A binder for this site must cover hydrophobic groups while accommodating the acidic side chains beside them. The target, a VOC domain-containing protein from Nocardia, presents methionine and valine on its strands, together with loops in which prolines and aromatic rings mingle with aspartates and glutamates. The binder is a nanobody. All structures and binding effects described here are computed predictions, with no laboratory measurement behind them.

Target sequence: MTTKPGDPVWVDLFTSDPEGAVAFYGGLFGWTADRAEEFGGYLTFRKDGKAVAGGMGKTEADADAPDQWTIYLSAADARATAAAAATHGGTVVVPAIDVGDLGTMVVLGDPGGAGVGVWQAGTFPGIETSAMVEGGRWRDHAGAPSWFELHTTEYEKALAFYRDVFGWADTFEMPGAPDFRYTTIHSTSPMLGGVMDAAVVDPAQRMSGWTVYSGAEDVDATVAKAVDLGGRVLHPAEDSPYGRMAVLADPTGARFCVGGDVPGS

Starting nanobody: QLQLVESGGGLVQPGGSLRLSCEASGFRVSLFIIGWYRQAPGKQRELVAFIVTIWLTRYADSVKGRFTISRDNAKNTVYLQMNSLRPEDTAIYYCAAYDVDERDYDEYWGKGTPVTVSS

Here is the predicted structure of the unmutated complex.
Amino acid sequence: MTTKPGDPVWVDLFTSDPEGAVAFYGGLFGWTADRAEEFGGYLTFRKDGKAVAGGMGKTEADADAPDQWTIYLSAADARATAAAAATHGGTVVVPAIDVGDLGTMVVLGDPGGAGVGVWQAGTFPGIETSAMVEGGRWRDHAGAPSWFELHTTEYEKALAFYRDVFGWADTFEMPGAPDFRYTTIHSTSPMLGGVMDAAVVDPAQRMSGWTVYSGAEDVDATVAKAVDLGGRVLHPAEDSPYGRMAVLADPTGARFCVGGDVPGS
Amino acid sequence: QLQLVESGGGLVQPGGSLRLSCEASGFRVSLFIIGWYRQAPGKQRELVAFIVTIWLTRYADSVKGRFTISRDNAKNTVYLQMNSLRPEDTAIYYCAAYDVDERDYDEYWGKGTPVTVSS
Repeated sequence: MTTKPGDPVWVDLFTSDPEGAVAFYGGLFGWTADRAEEFGGYLTFRKDGKAVAGGMGKTEADADAPDQWTIYLSAADARATAAAAATHGGTVVVPAIDVGDLGTMVVLGDPGGAGVGVWQAGTFPGIETSAMVEGGRWRDHAGAPSWFELHTTEYEKALAFYRDVFGWADTFEMPGAPDFRYTTIHSTSPMLGGVMDAAVVDPAQRMSGWTVYSGAEDVDATVAKAVDLGGRVLHPAEDSPYGRMAVLADPTGARFCVGGDVPGS
Repeated sequence: QLQLVESGGGLVQPGGSLRLSCEASGFRVSLFIIGWYRQAPGKQRELVAFIVTIWLTRYADSVKGRFTISRDNAKNTVYLQMNSLRPEDTAIYYCAAYDVDERDYDEYWGKGTPVTVSS
């Protein structure tokens, strides 16, 4: 993946049950896991030998933190990005940590309170699977993180933050339905993801923060498999102009999405 | 040719219920942003309810809690269940669909079905 400033480049799971996560995502997506003892047992998930995601076990000190996926955006200088975030309405949640020669990470809160990671690549550039392209099929990205989406009630402030702090330079606000706003990260393929205005969503139904969509060959079969493996359905599979999509939780409650082609489309 | 045909309108007493139907032909409702507008005499057409994405079903404030939009993909039909009807809900109700394919957007409208709420 050729990386531009602020591109989604990695995703990892913070989980109370790392062995359960290996079993769940292994069964669901065919992922295997490599464990790095030198990084505290950090997991690298792979699909067909390609790195797709990371994982890390929670400790007792983290008991109150949610089990969740975190999206990481590319930066040339993670420490400069963290400093910029603090002066542009964001917060620094986890200060810069050098991860050997692999890179440097930071975790931030954006103006809407969404957690987002920063990745300054060293020897590890991030996800190794191909990005979704215009005219592409979800099924060609089965089991691979392929779309990264922010839901925020602070739509304008968030877009300004990602522009000014992360260098998003070529965003595109989609022409849309009445009172629905959505901006893609790039105006050309691969767009990688987008920002949705959640302020118009009923608070009881609202999803908040960054989420990841992984591709599925058959969304209904994937949903059924997730339930069989101990996961939960947070939003049932439904067709949309953009694909057939569902929201799931793994057995410890970490939220993720799956996307597939609309049958017969 | 793309068509939207509304049905189910009529005369109903205040507090009553109606279910409007919008049957689509020439396209699949699941691939469009689709819903309902209404227009009372002498007023501008206003949004009533839309299904936008899995993340958003949109309702006008004046109908929240009383109206429910739903979709039956097998019948290629969108419904508006209208409960606790009031005289203010009297209008012609239009089905509308938006084709948001890539960077273009086309809109399609039905001919409307009248609803009168009167004792």

Each candidate is made from, and compared with, the working design, meaning the best so far.

## Candidate 1: R28->S

The CDR1 replacement R28->S reduces predicted binding. Arginine hydrogen-bonds to the backbone of target P263 and G264, which serine is probably too short to reach. The candidate cannot be placed reliably, and arginine stays.

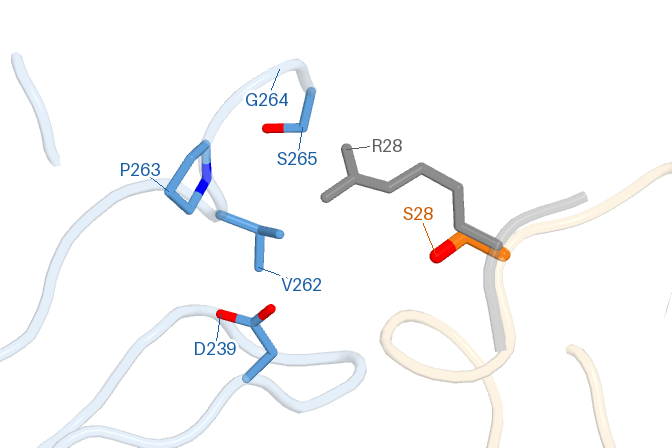
R28->S beside target D239, V262, P263 and G264, with the old side chain gray, the new one orange and target residues blue. The close-ups each come from a single predicted structure, whose polar contacts are dashed; the discussion ignores those that don't recur across predictions.

## Candidate 2: S30->L + L31->F

With S30->L + L31->F in CDR1, predicted affinity is lower. In the working design, S30 hydrogen-bonds to target D239 and L31 rests against target V262. Leucine removes the hydroxyl and both replacements add bulk, but no dependable pose emerges to show what matters. Neither is kept.

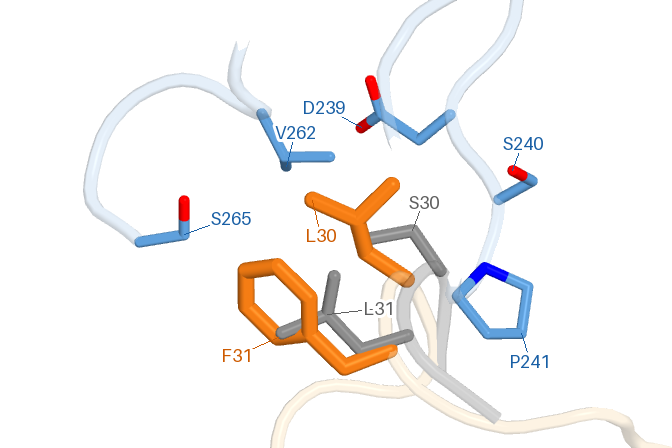
S30->L + L31->F, laid onto the earlier design's pose, near target D239 and V262.

## Candidate 3: S30->M + L31->R + R103->K

Predicted affinity decreases with S30->M + L31->R + R103->K. These alter the same CDR1 pair and the CDR3 arginine that hydrogen-bonds to the backbone of target S187. The new contacts are uncertain, no single replacement can be blamed, and all are dropped.

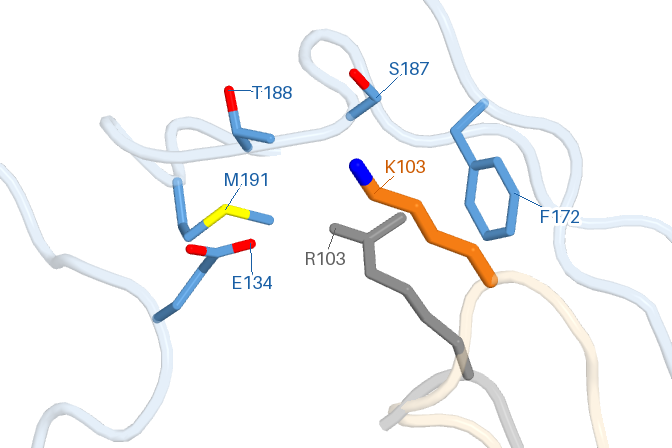
R103->K among target E134, F172, S187, T188 and M191.

## Candidate 4: V52->P

V52->P in CDR2 lowers predicted affinity. Valine lies against target A177 and F180. Proline restricts the backbone and might disturb that fit, although the candidate's placement is too uncertain to tell. Valine remains.

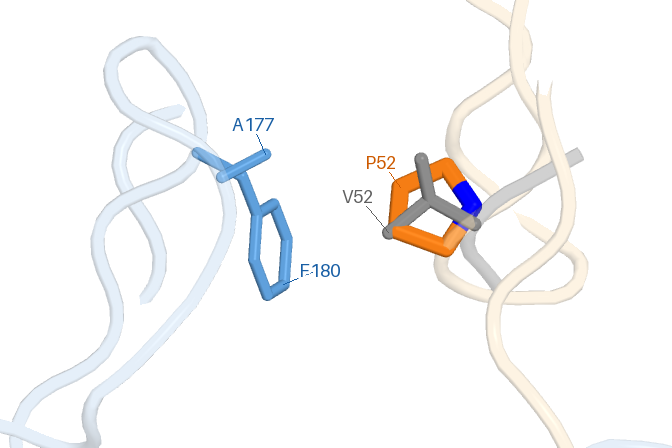
V52->P beside target A177 and F180.

## Candidate 5: F32->L + V52->P + R58->A

Predicted binding is essentially unchanged by F32->L + V52->P + R58->A. Binder position 32 only grazes target P241 either way. In a shifted pose, P52 meets target F180, while position 58 exchanges a salt bridge with target D179 for contact with target V200. Binder L47 and F50 gain packing, and S30 loses its hydrogen bond. Proline thus seems tolerable in this company, but the starting nanobody remains the working design.

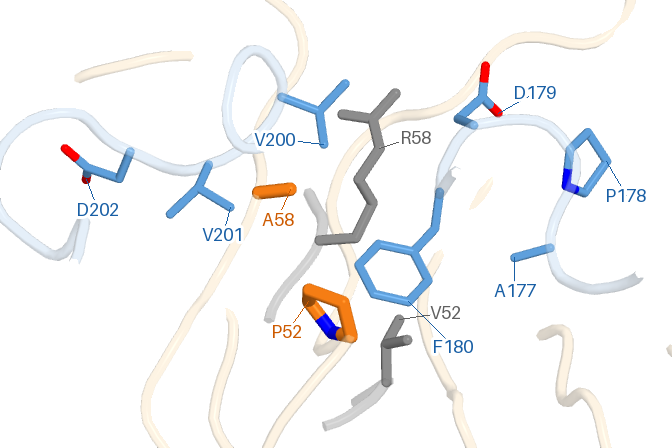
V52->P + R58->A with target A177, D179, F180 and V200.

## Candidate 6: Y98->F

After Y98->F in CDR3, predicted binding is reduced. Tyrosine sits against target P178, and phenylalanine preserves the ring, so that contact does not explain the loss. The candidate has no trustworthy pose and is set aside.

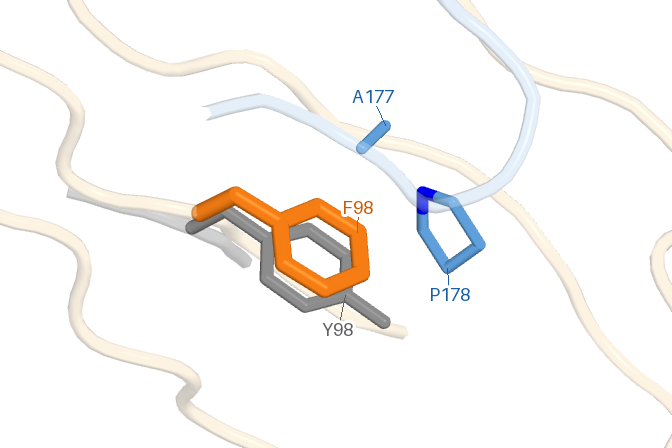
Y98->F next to target A177 and P178.

## Candidate 7: I54->S

Predicted affinity increases with I54->S in CDR2. Isoleucine touches target E238 and M245, and its backbone hydrogen-bonds to target H235. Serine instead bonds to target E238 through both backbone and side chain, and a small hydroxyl plausibly suits that carboxylate better than a branched hydrocarbon does. Binder I33 and F50 gain contact with target F180, although S30 loses its hydrogen bond. This becomes the working design.

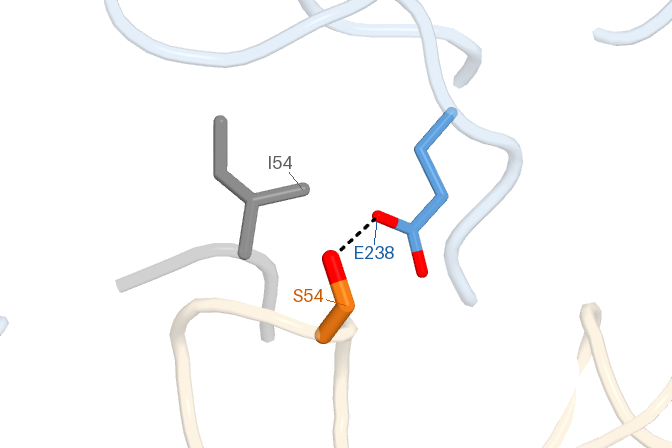
I54->S beside target E238, with the old binder laid onto the new pose.

## Candidate 8: S54->E + T57->L + Y105->F

S54->E + T57->L + Y105->F leaves predicted binding about the same. Binder E54 keeps the backbone bond to target E238 but brings like charges together. Position 57 stays peripheral, while F105 in CDR3 extends its contact from target P175 to G176. Gains may offset losses, and none of these replacements is carried forward.

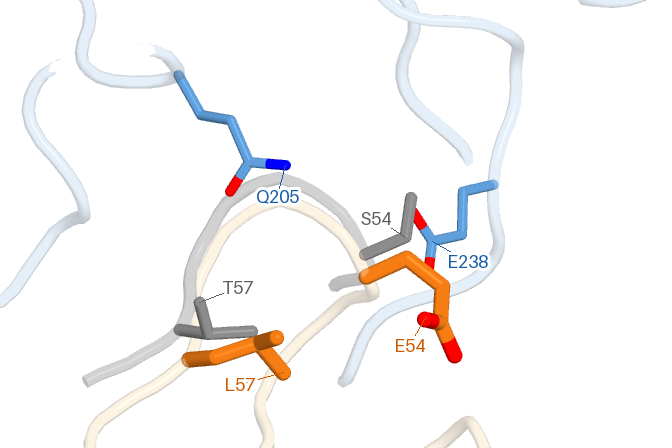
S54->E + T57->L near target Q205 and E238.

## Candidate 9: R58->A + D101->R

The modelled interface improves with R58->A + D101->R. Alanine in CDR2 gives up contact with target D179 but retains target V200. In CDR3, arginine reaches target P241, where aspartate had no steady partner. Binder S54 also gains a backbone bond to target Q205. Less bulk at 58 or one less acid near an acidic surface could be responsible. Both replacements are kept.

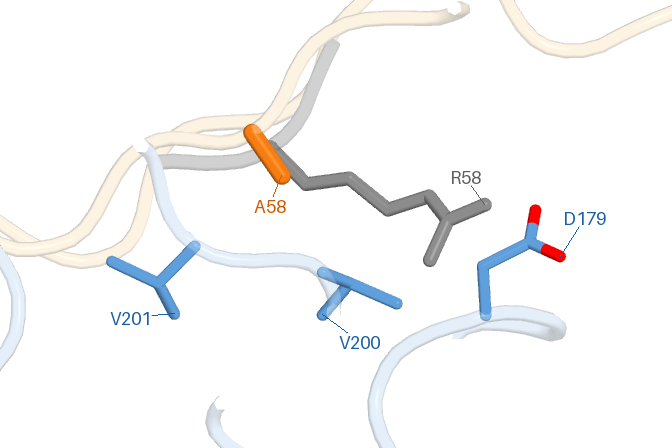
R58->A with target D179, V200 and V201.

## Candidate 10: W55->S + Y98->N

The modelled interface deteriorates with W55->S + Y98->N. Tryptophan in CDR2 lies against target H235 and V247, and tyrosine covers target A177 and P178. Serine merely skims the surface, and asparagine finds no lasting partner. Lost aromatic packing is the likely cause, though the two effects cannot be separated. Both rings stay.

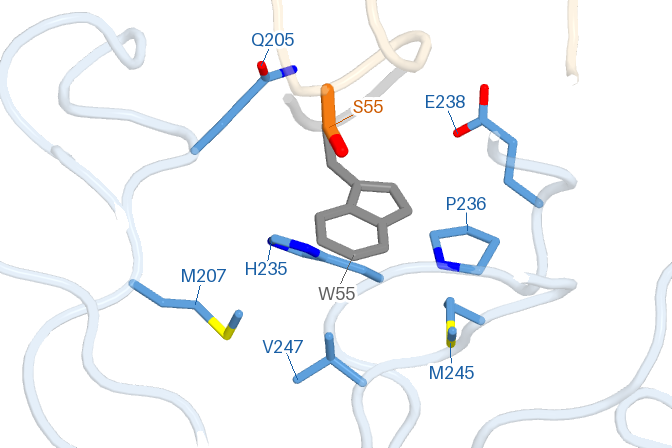
W55->S among target Q205, H235, E238, M245 and V247.

## Candidate 11: V52->I + Y98->W + D99->E

With V52->I + Y98->W + D99->E, predicted affinity is higher. Isoleucine keeps contact with target F180 while losing target P241. Tryptophan spreads across target G176 as well as A177 and P178, and binder position 99 remains without a steady partner. Binder W55 also gains target M245. Broader nonpolar coverage may explain the result, but the credit belongs to the set, which enters the working design.

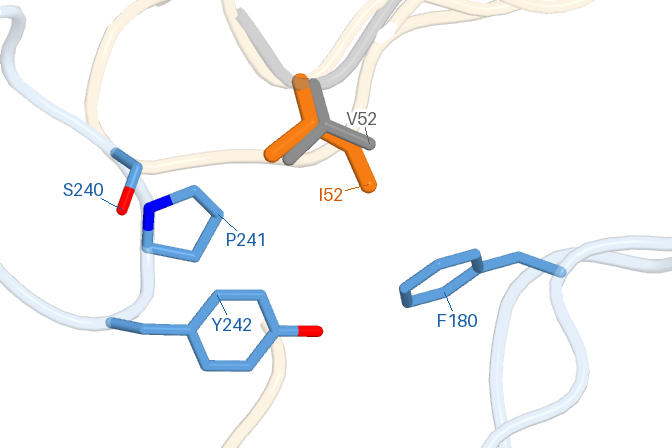
V52->I near target F180, S240, P241 and Y242.

## Candidate 12: A58->P

A58->P reduces predicted binding. Proline keeps alanine's contact with target V200 and adds target F180, while binder Y59 and K64 gain hydrogen bonds. These contacts do not account for the decline; backbone strain is one possibility. Alanine is retained.

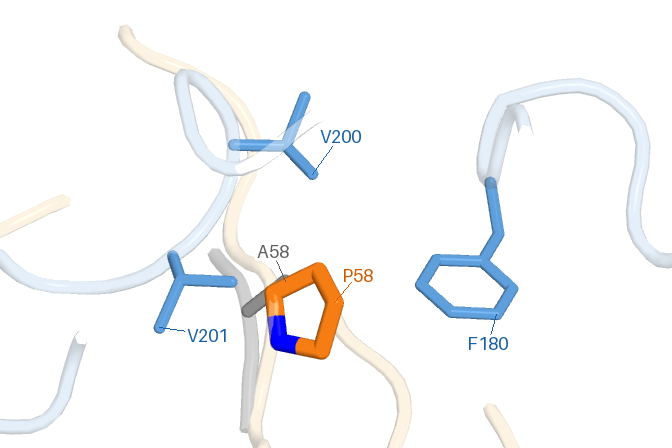
A58->P beside target F180, V200 and V201.

## Candidate 13: S54->Y

Predicted affinity decreases after S54->Y. The backbone bonds to target Q205 and E238 persist, but packing replaces serine's side-chain hydrogen bond to E238. Tyrosine probably carries its hydroxyl too far out to substitute, and serine stays.

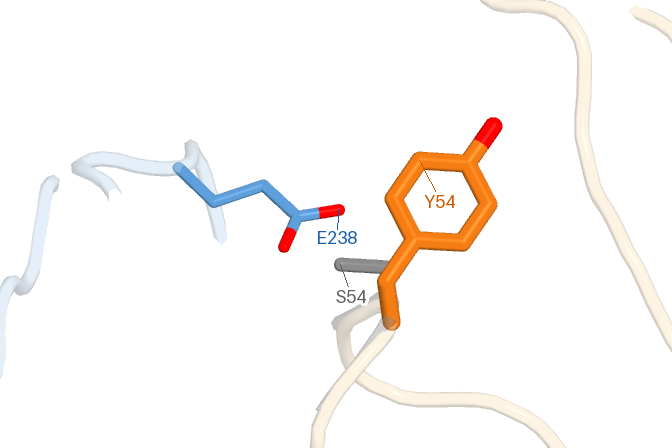
S54->Y next to target E238.

## Candidate 14: S30->L

For S30->L alone, predicted affinity is lower. Serine by now only brushes target D239, S240 and P241, whereas leucine presses against D239. Covering a carboxylate with hydrocarbon may cost it water without supplying a polar partner. The replacement is dropped.

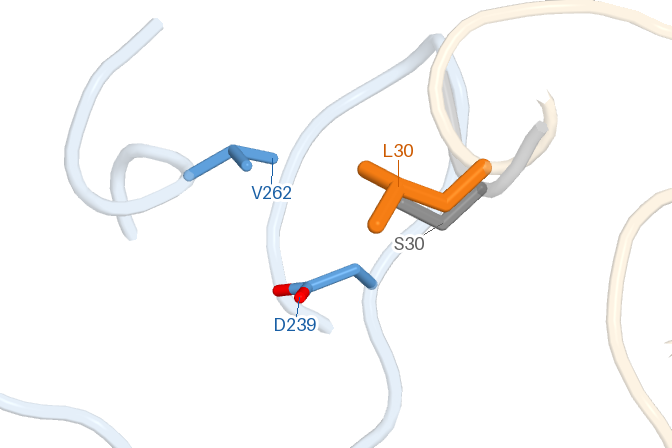
S30->L with target D239 and V262.

## Candidate 15: F32->L + V100->P + E102->D

F32->L + V100->P + E102->D leaves predicted affinity roughly level. Binder position 32 stays marginal, and P100 in CDR3 gains contact with target P241. The shorter D102 loses glutamate's hydrogen bond to the backbone of target G135 yet remains near the like charge of target E134. These effects may cancel, and the working design stands.

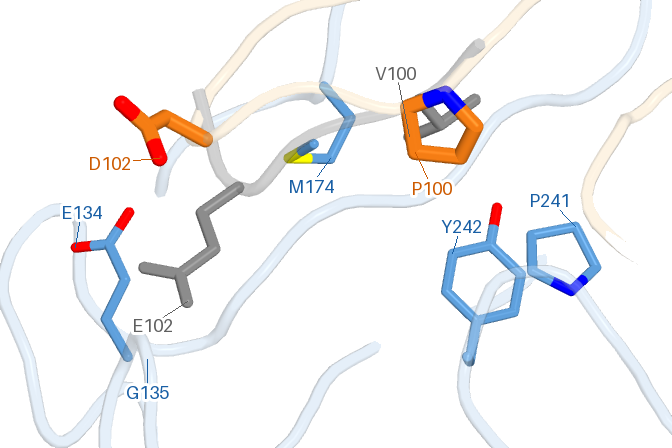
V100->P + E102->D near target E134, G135, P241 and Y242.

## What the target asks of a binder

The best design overall is candidate 11, carrying V52->I + I54->S + R58->A + Y98->W + D99->E + D101->R. Its predicted binding is greatly improved over the start, although confidence in the modelled interface is moderate.

Final sequence: QLQLVESGGGLVQPGGSLRLSCEASGFRVSLFIIGWYRQAPGKQRELVAFIITSWLTAYADSVKGRFTISRDNAKNTVYLQMNSLRPEDTAIYYCAAWEVRERDYDEYWGKGTPVTVSS

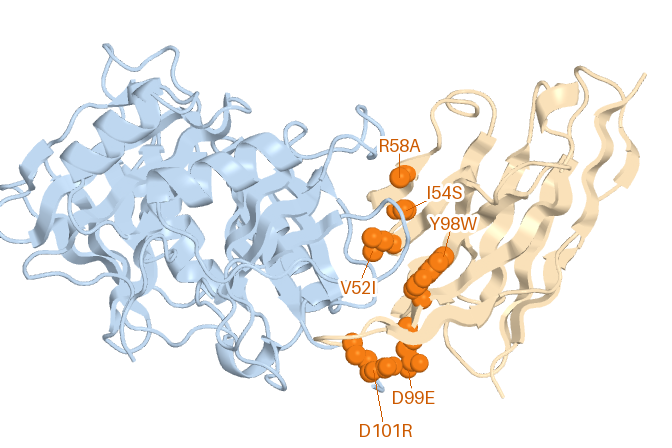
The final complex, with the target pale blue, the binder pale orange and side chains that differ from the start as orange spheres.

The predictions favor an interface carried mainly by CDR2 and supported by CDR3. Large aromatic side chains suit binder position 55, against target H235, M245 and V247, and position 98, over target G176 to P178, where tryptophan features in the best design but phenylalanine fares worse than tyrosine. Binder F50 and I52 supply nonpolar contact with target F180, and L56 does so with target M196 and V201.

Beside target E238 and D239, the predictions prefer small polar serines at binder positions 54 and 30. They also favor keeping binder R28 and combining A58 with R101. They discourage bulky nonpolar groups at 30 or 54, proline in place of alanine at 58, proline alone at 52, and shrinking both aromatic anchors. Extra contact does not by itself raise predicted affinity, particularly when it puts hydrocarbon against a carboxylate.